Side-chain replacements in a minibinder against a plant Gnk2-homologous domain

The target is the Gnk2-homologous domain of cysteine-rich repeat secretory protein 1 from Arabidopsis thaliana.

Target sequence: TYLLSYCYTSGNYTPNSSYKSNLDTLISVLDSQSSNKGFYSYASGSSPTTTVYGSYLCRGDISSSTCETCISRASKNVFIWCPVQKEAIIWYEECFLRYSSRKI

Starting binder sequence: QGWSPKEYKPAKKEAADYVRLLLKVVEENPQQIKDWKPMSKEELKQFILRKGAEMYGDPNFAEEVLQ

Folding the sequences together gives this model.
């Protein structure tokens, strides 16, 4: 169940940018790990100005399939709530996911 | 069952840092939080603290965050 989100006002990316490409890769990597790990962080990109950092966390008392379902939903919905923000947090009963232009 | 304690330990610290950030946003600009139902500033603060503690199963989570 969705709880809240926060879309940072510190900066936006353009949809066809390297930042967006790295963000999509980051989200894909996080989503792929959610079937195996309850917590994971990753940095996507090779340039200081386009690298995206992110992480997710699932509750410690849920199954891996519940974690995977939650992170998959968060991965899609974070862009619905925060369509262009360089930094965002989305939080569910079962998990949270965030990404940032700043090292975390 | 659940996730291993080794994986979980770094996540607790990271979550505490993000809860502190969210609480700062609530204190300064509560209307920027897109919550599932309307909550007052104080309700939102308590909600965030409670959900953080629930996520990590740590009754001392609120104390860690507020320090």
């Amino acid at each position: 169940t969705y709880l809240l989100s926060y879309c940072y006002t510190s900066g936006n990316y353009t949809p066809n940018s390297s930042y967006k490409s790295n963000l999509d890769t980051l989200i894909s990597v996080l989503d792929s790990q959610s079937s195996n790990k309850g917590f994971y962080s990753y940095a996507s990109g090779s340039s200081p100005t386009t690298t995206v950092y992110g992480s997710y966390l699932c509750r410690g008392d849920i199954s891996s399939s519940t974690c995977e379902t939650c992170i998959s939903r968060a991965s899609k919905n974070v862009f619905i709530w925060c369509p262009v923000q360089k930094e965002a947090i989305i939080w569910y009963e079962e998990c949270f996911l965030r990404y940032s232009s700043r090292k975390i | 069952q659940g996730w291993s304690p080794k994986e979980y330990k770094p996540a607790k610290k990271e979550a505490a840092d993000y809860v502190r950030l969210l609480l700062k946003v609530v204190e300064e600009n509560p209307q920027q939080i897109k919550d599932w139902k309307p909550m007052s500033k104080e309700e939102l603060k308590q909600f965030i603290l409670r959900k953080g503690a629930e996520m990590y199963g740590d009754p001392n989570f609120a104390e860690e965050v507020l320090q």

All structures and binding changes described here are computed rather than measured, and reflect how a predictive model judges each variant's interface.

1. Replacing glutamate 54 with glutamine, in the binder's second helix, leaves predicted binding about the same. The amide removes a like charge from beside target Glu93 but only grazes target Arg59, suggesting that this repulsion costs little. The starting design remains the template, the running best on which each mutant is built and against which it is judged.

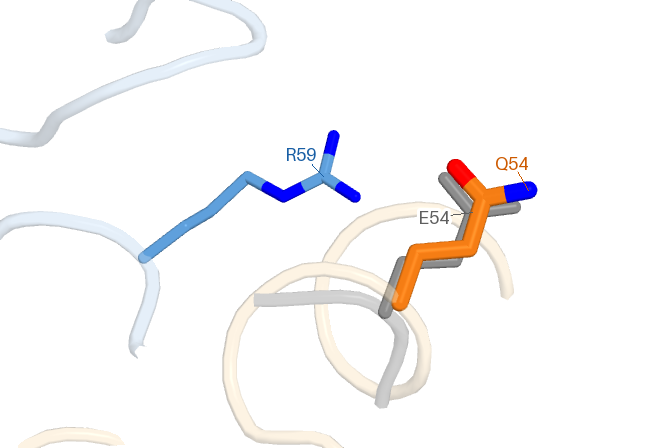
Glutamate 54 to glutamine beside target Arg59, with the old side chain gray, the new one orange and the target blue. In every panel, a dashed line is a polar contact in that particular model; the text goes by what most predictions agree on, which may be fewer bonds.

2. Isoleucine 48 to valine, also in the second helix, is predicted to boost binding. The smaller side chain keeps its contact with target Trp91 and gives up target Leu4. Elsewhere, binder Pro10 meets target Phe39 and binder Leu21 meets target Arg98, so the benefit may come from how the whole binder settles. This mutant becomes the template.

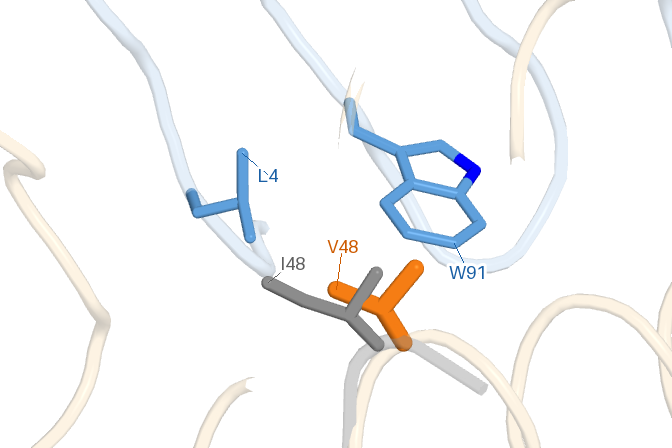
Isoleucine 48 to valine, with target Leu4 and Trp91.

3. Methionine 55 to glutamine, in the same helix, performs on a par with the template in silico. Methionine lies against target Leu57, Arg59, Trp91, Cys95 and Phe96. Glutamine leaves much of this patch but hydrogen-bonds to target Trp91 and the backbone of Tyr92 and Glu93, perhaps offsetting the lost packing. Methionine stays.

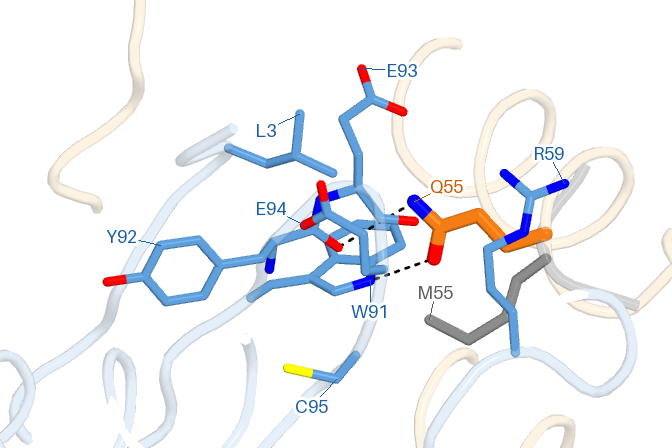
Methionine 55 to glutamine among target residues including Arg59, Trp91, Tyr92 and Glu93.

4. Tryptophan 3 to leucine, in the binder's N-terminal loop, is predicted to diminish binding sharply. Tryptophan rests on target Gly38, Arg59 and Gly60, sharing a backbone hydrogen bond with the last. The mutant cannot be placed reliably on the target, so no new contacts explain the loss, and it is dropped.

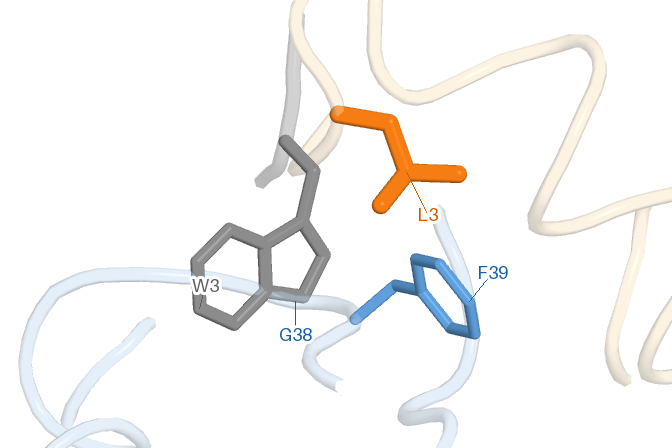
Tryptophan 3 to leucine near target Gly38 and Phe39, with the old binder overlaid on the new pose.

5. A mutant combining tryptophan 3 to threonine with glutamate 54 to aspartate underperforms in silico. The binder shifts: its Thr3 hydrogen-bonds to target Ser41 in place of Gly60, its Asp54 scarcely reaches target Arg59, and its Trp36 loses a backbone bond to target Leu3. Neither replacement can be blamed alone, and neither is kept.

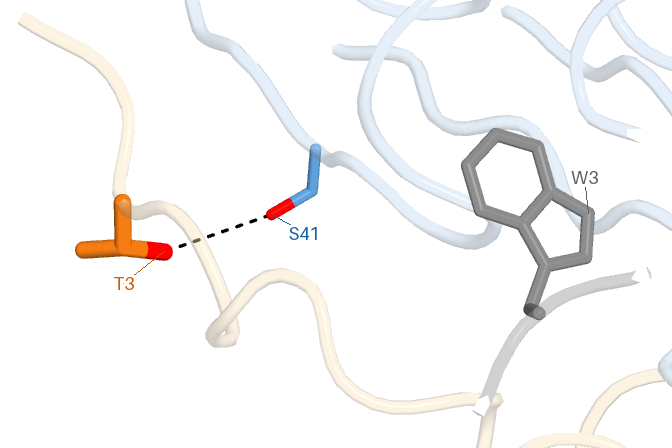
Tryptophan 3 to threonine beside target Ser41, with the old binder overlaid on the new pose.

6. Proline 10 to alanine in the first helix, together with aspartate 35 to proline in the binder's strand, makes little difference to predicted binding. Alanine retains only a trace of the contact with target Phe39, while position 35 skims target Tyr2, Leu3 and Leu4 with either side chain. The effects could be small or could cancel, and the template is unchanged.

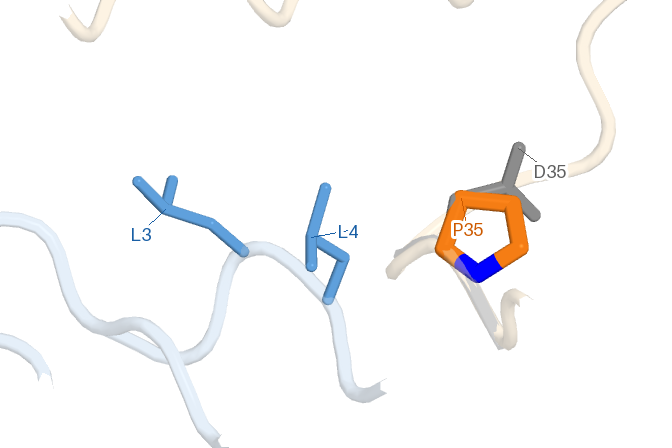
Aspartate 35 to proline, with target Leu3 and Leu4.

7. With tryptophan 3 to histidine and glutamine 32 to tryptophan, both in loops, the binder underperforms by a wide margin in silico. In the template, Trp3 covers the target's surface around Gly60, and Gln32 leans on target Tyr6. No dependable arrangement emerges for the mutant, leaving each replacement's share unresolved, and both are discarded.

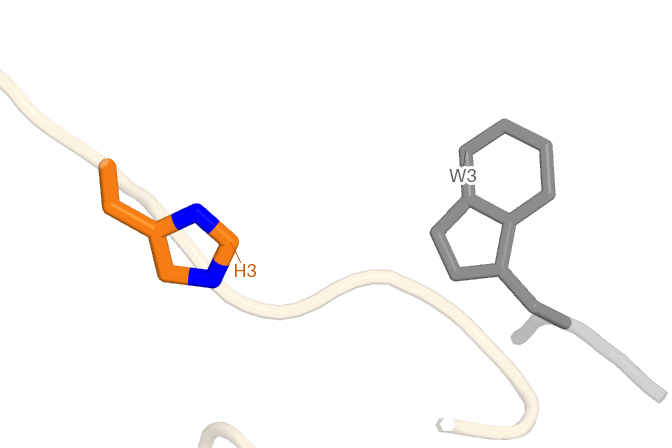
Tryptophan 3 to histidine, with the old binder overlaid on the new pose and no target residue near enough to draw.

8. Tyrosine 8 to glutamine, in the binder's first helix, leaves modelled binding essentially level. The tyrosine has no persistent contact in the template, whereas the glutamine's backbone bonds to that of target Gly60 and Asp61. Binder Trp3 meanwhile trades packing on target Gly60 for Phe39, Tyr40 and Ser41. Contacts appear to be redistributed without net gain, and tyrosine stays.

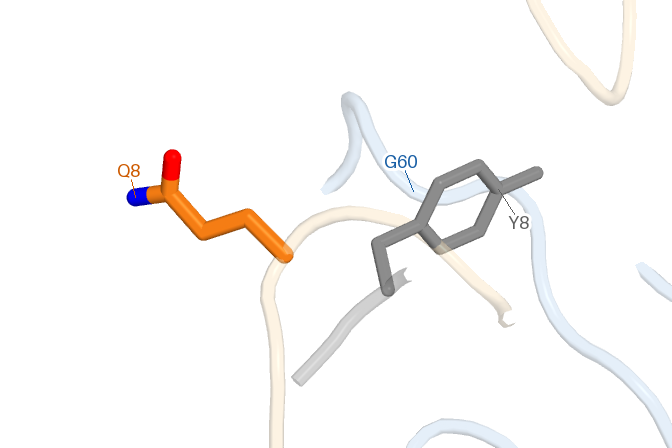
Tyrosine 8 to glutamine beside target Gly60, with the old binder overlaid on the new pose.

9. Tryptophan 3 to leucine, paired with tyrosine 18 to valine in the first helix, slightly outperforms the template in silico. Of the tryptophan's partners, leucine keeps target Gly38. Position 18 leaves target Ser55, Tyr56 and Leu57 for Ile89 and Arg98, while retaining Phe96. Since the leucine alone fares much worse on the same template, valine appears to compensate, perhaps by letting the helix sit differently on the target's sheet. Both replacements are carried forward.

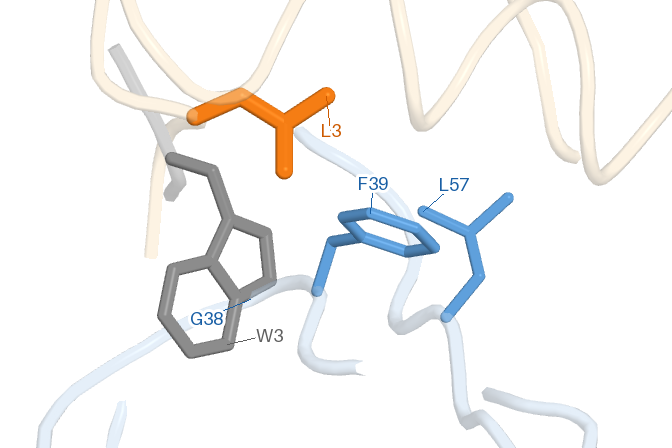
Tryptophan 3 to leucine near target Gly38, Phe39 and Leu57, with the old binder overlaid on the new pose.

10. Predicted binding hardly moves on changing glutamate 54 to asparagine. Like glutamine earlier, asparagine relieves the like-charge pairing with target Glu93 and only brushes target Arg59. Neutralizing this position again seems to offer little, and the template keeps glutamate.

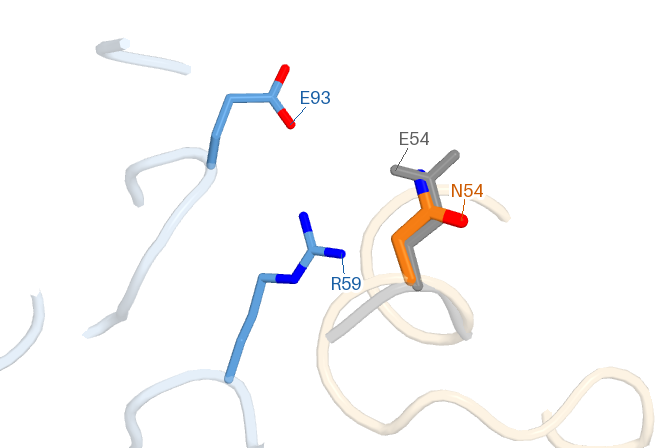
Glutamate 54 to asparagine, with target Arg59 and Glu93.

11. Tryptophan 36 to valine, in the loop after the strand, and tyrosine 56 to isoleucine, in the second helix, are together predicted to boost binding greatly. Valine contacts target Tyr2 and Leu3 and bonds to the latter's backbone, as tryptophan does in the starting design but no longer does in the template. Position 56 has no lasting contact before or after, yet nearby binder Glu54 gains a salt bridge to target Arg59, and binder Met55 a backbone bond to target Gly60. Either replacement could underlie these gains, and both enter the template.

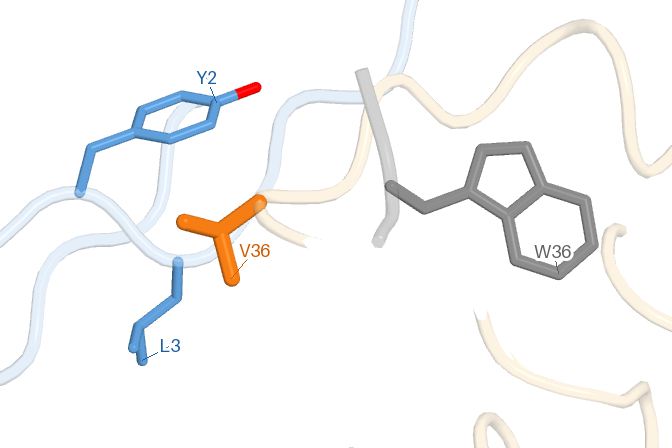
Tryptophan 36 to valine near target Tyr2 and Leu3, with the old binder overlaid on the new pose.

12. Proline 10 to leucine roughly matches the template in silico. Both side chains sit against target Phe39, so the larger one finds no new partner, although leucine generally suits a helix better. Proline is retained.

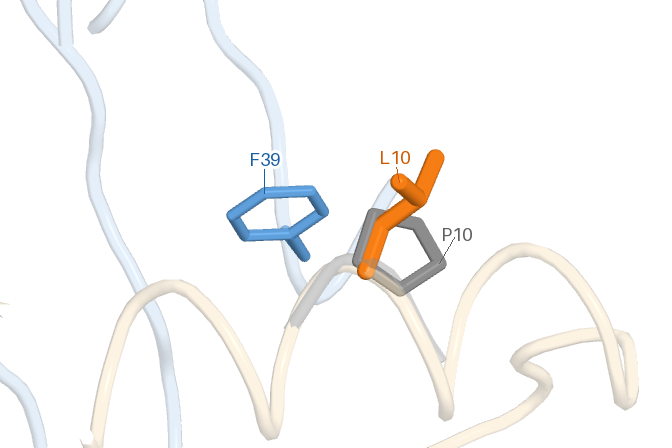
Proline 10 to leucine, with target Phe39.

13. Glutamate 7 to methionine in the first helix, with glutamine 32 to methionine, is predicted to diminish binding. Binder Met7 gains packing on target Phe39. Binder Met32 still touches target Tyr6 but lacks the glutamine's hydrogen bonds to target Thr9 and its backbone pairing with target Cys7. Losing this polar network is a plausible cause, though the replacements are not tested separately. Neither is adopted.

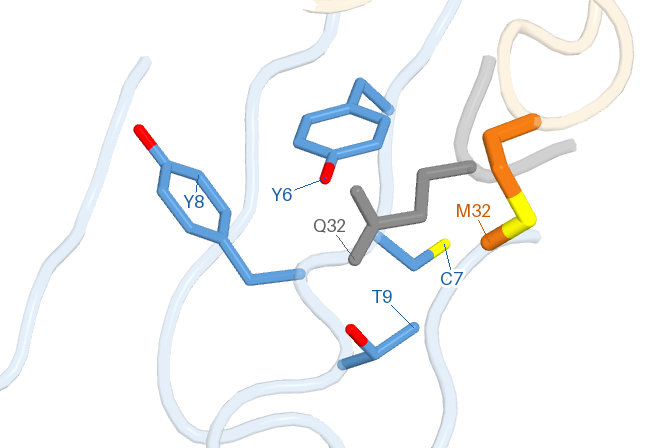
Glutamine 32 to methionine, with target Tyr6, Cys7, Tyr8 and Thr9.

14. Aspartate 35 to proline, on its own, outperforms the template in silico. Its marginal contacts with target Tyr2, Leu3 and Leu4 are unchanged, but binder Leu22 gains target Leu4 and binder Ile33 gains target Tyr6. Proline may restrain the strand in a useful shape. Any such benefit seems to depend on context, since the sixth mutant, with Ala10 and an earlier template, shows none. The proline is carried forward.

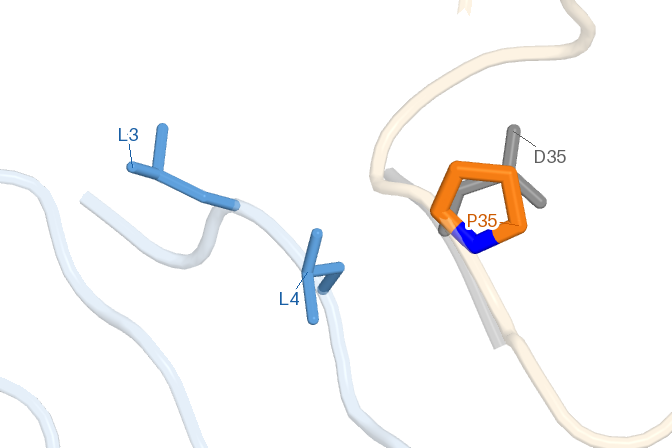
Aspartate 35 to proline beside target Leu3 and Leu4.

15. Alanine 11 to methionine in the first helix, with lysine 34 to isoleucine in the strand, brings no appreciable change in predicted binding. Methionine extends from target Phe39 to Leu57, but binder Leu3 loses target Leu57 and Gly38, suggesting competition for the same surface. Isoleucine preserves the lysine's backbone bonds to target Tyr2 and Ser5 and its contact with target Trp81. The template stands.

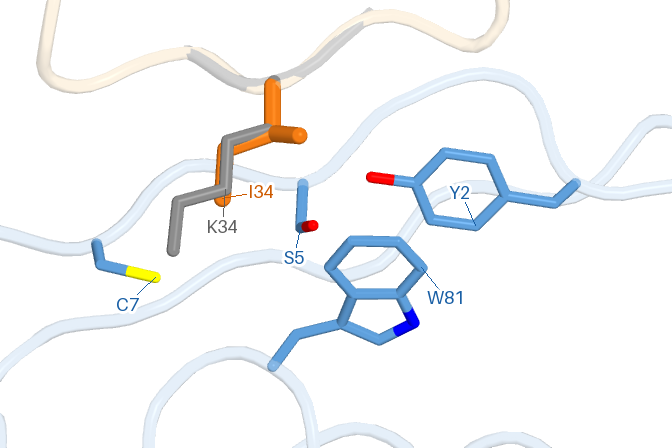
Lysine 34 to isoleucine, with target Tyr2, Ser5, Cys7 and Trp81.

The best design overall is the fourteenth mutant, which carries Leu3, Val18, Pro35, Val36, Val48 and Ile56. It far outperforms the starting binder in silico, and its interface is predicted with confidence.

Final binder sequence: QGLSPKEYKPAKKEAADVVRLLLKVVEENPQQIKPVKPMSKEELKQFVLRKGAEMIGDPNFAEEVLQ

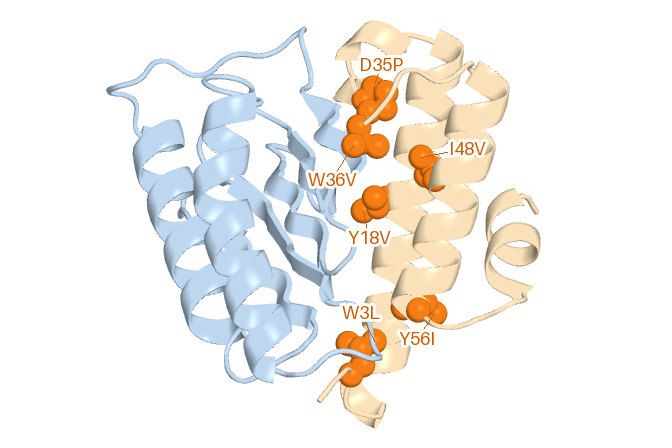
The final complex, with the target pale blue, the binder pale orange and side chains that differ from the start as orange spheres.

The predictions favor a binder that covers the target's sheet with mostly aliphatic side chains. Binder Val18, Val19, Leu22 and Met55 gather around target Trp91, while binder Leu3, Pro10 and Ala11 cover target Phe39. Salt bridges border this surface, joining binder Glu14, Lys51 and Glu54 to target Arg98, Glu93 and Arg59, respectively. Along the target's N-terminal segment, the favored design makes backbone hydrogen bonds through Gln32, Lys34 and Val36, with an amide side chain at position 32 to reach target Thr9 and a proline at 35.

Modest size is often enough: valine is favored at binder position 48 and, alongside partner replacements, at 18 and 36, whereas mutants with more bulk at 10 or 11, or a neutral residue at 54, show no gain. The predictions disfavor removing binder Trp3 while Tyr18 remains, and they disfavor both pairs of replacements that give up Gln32.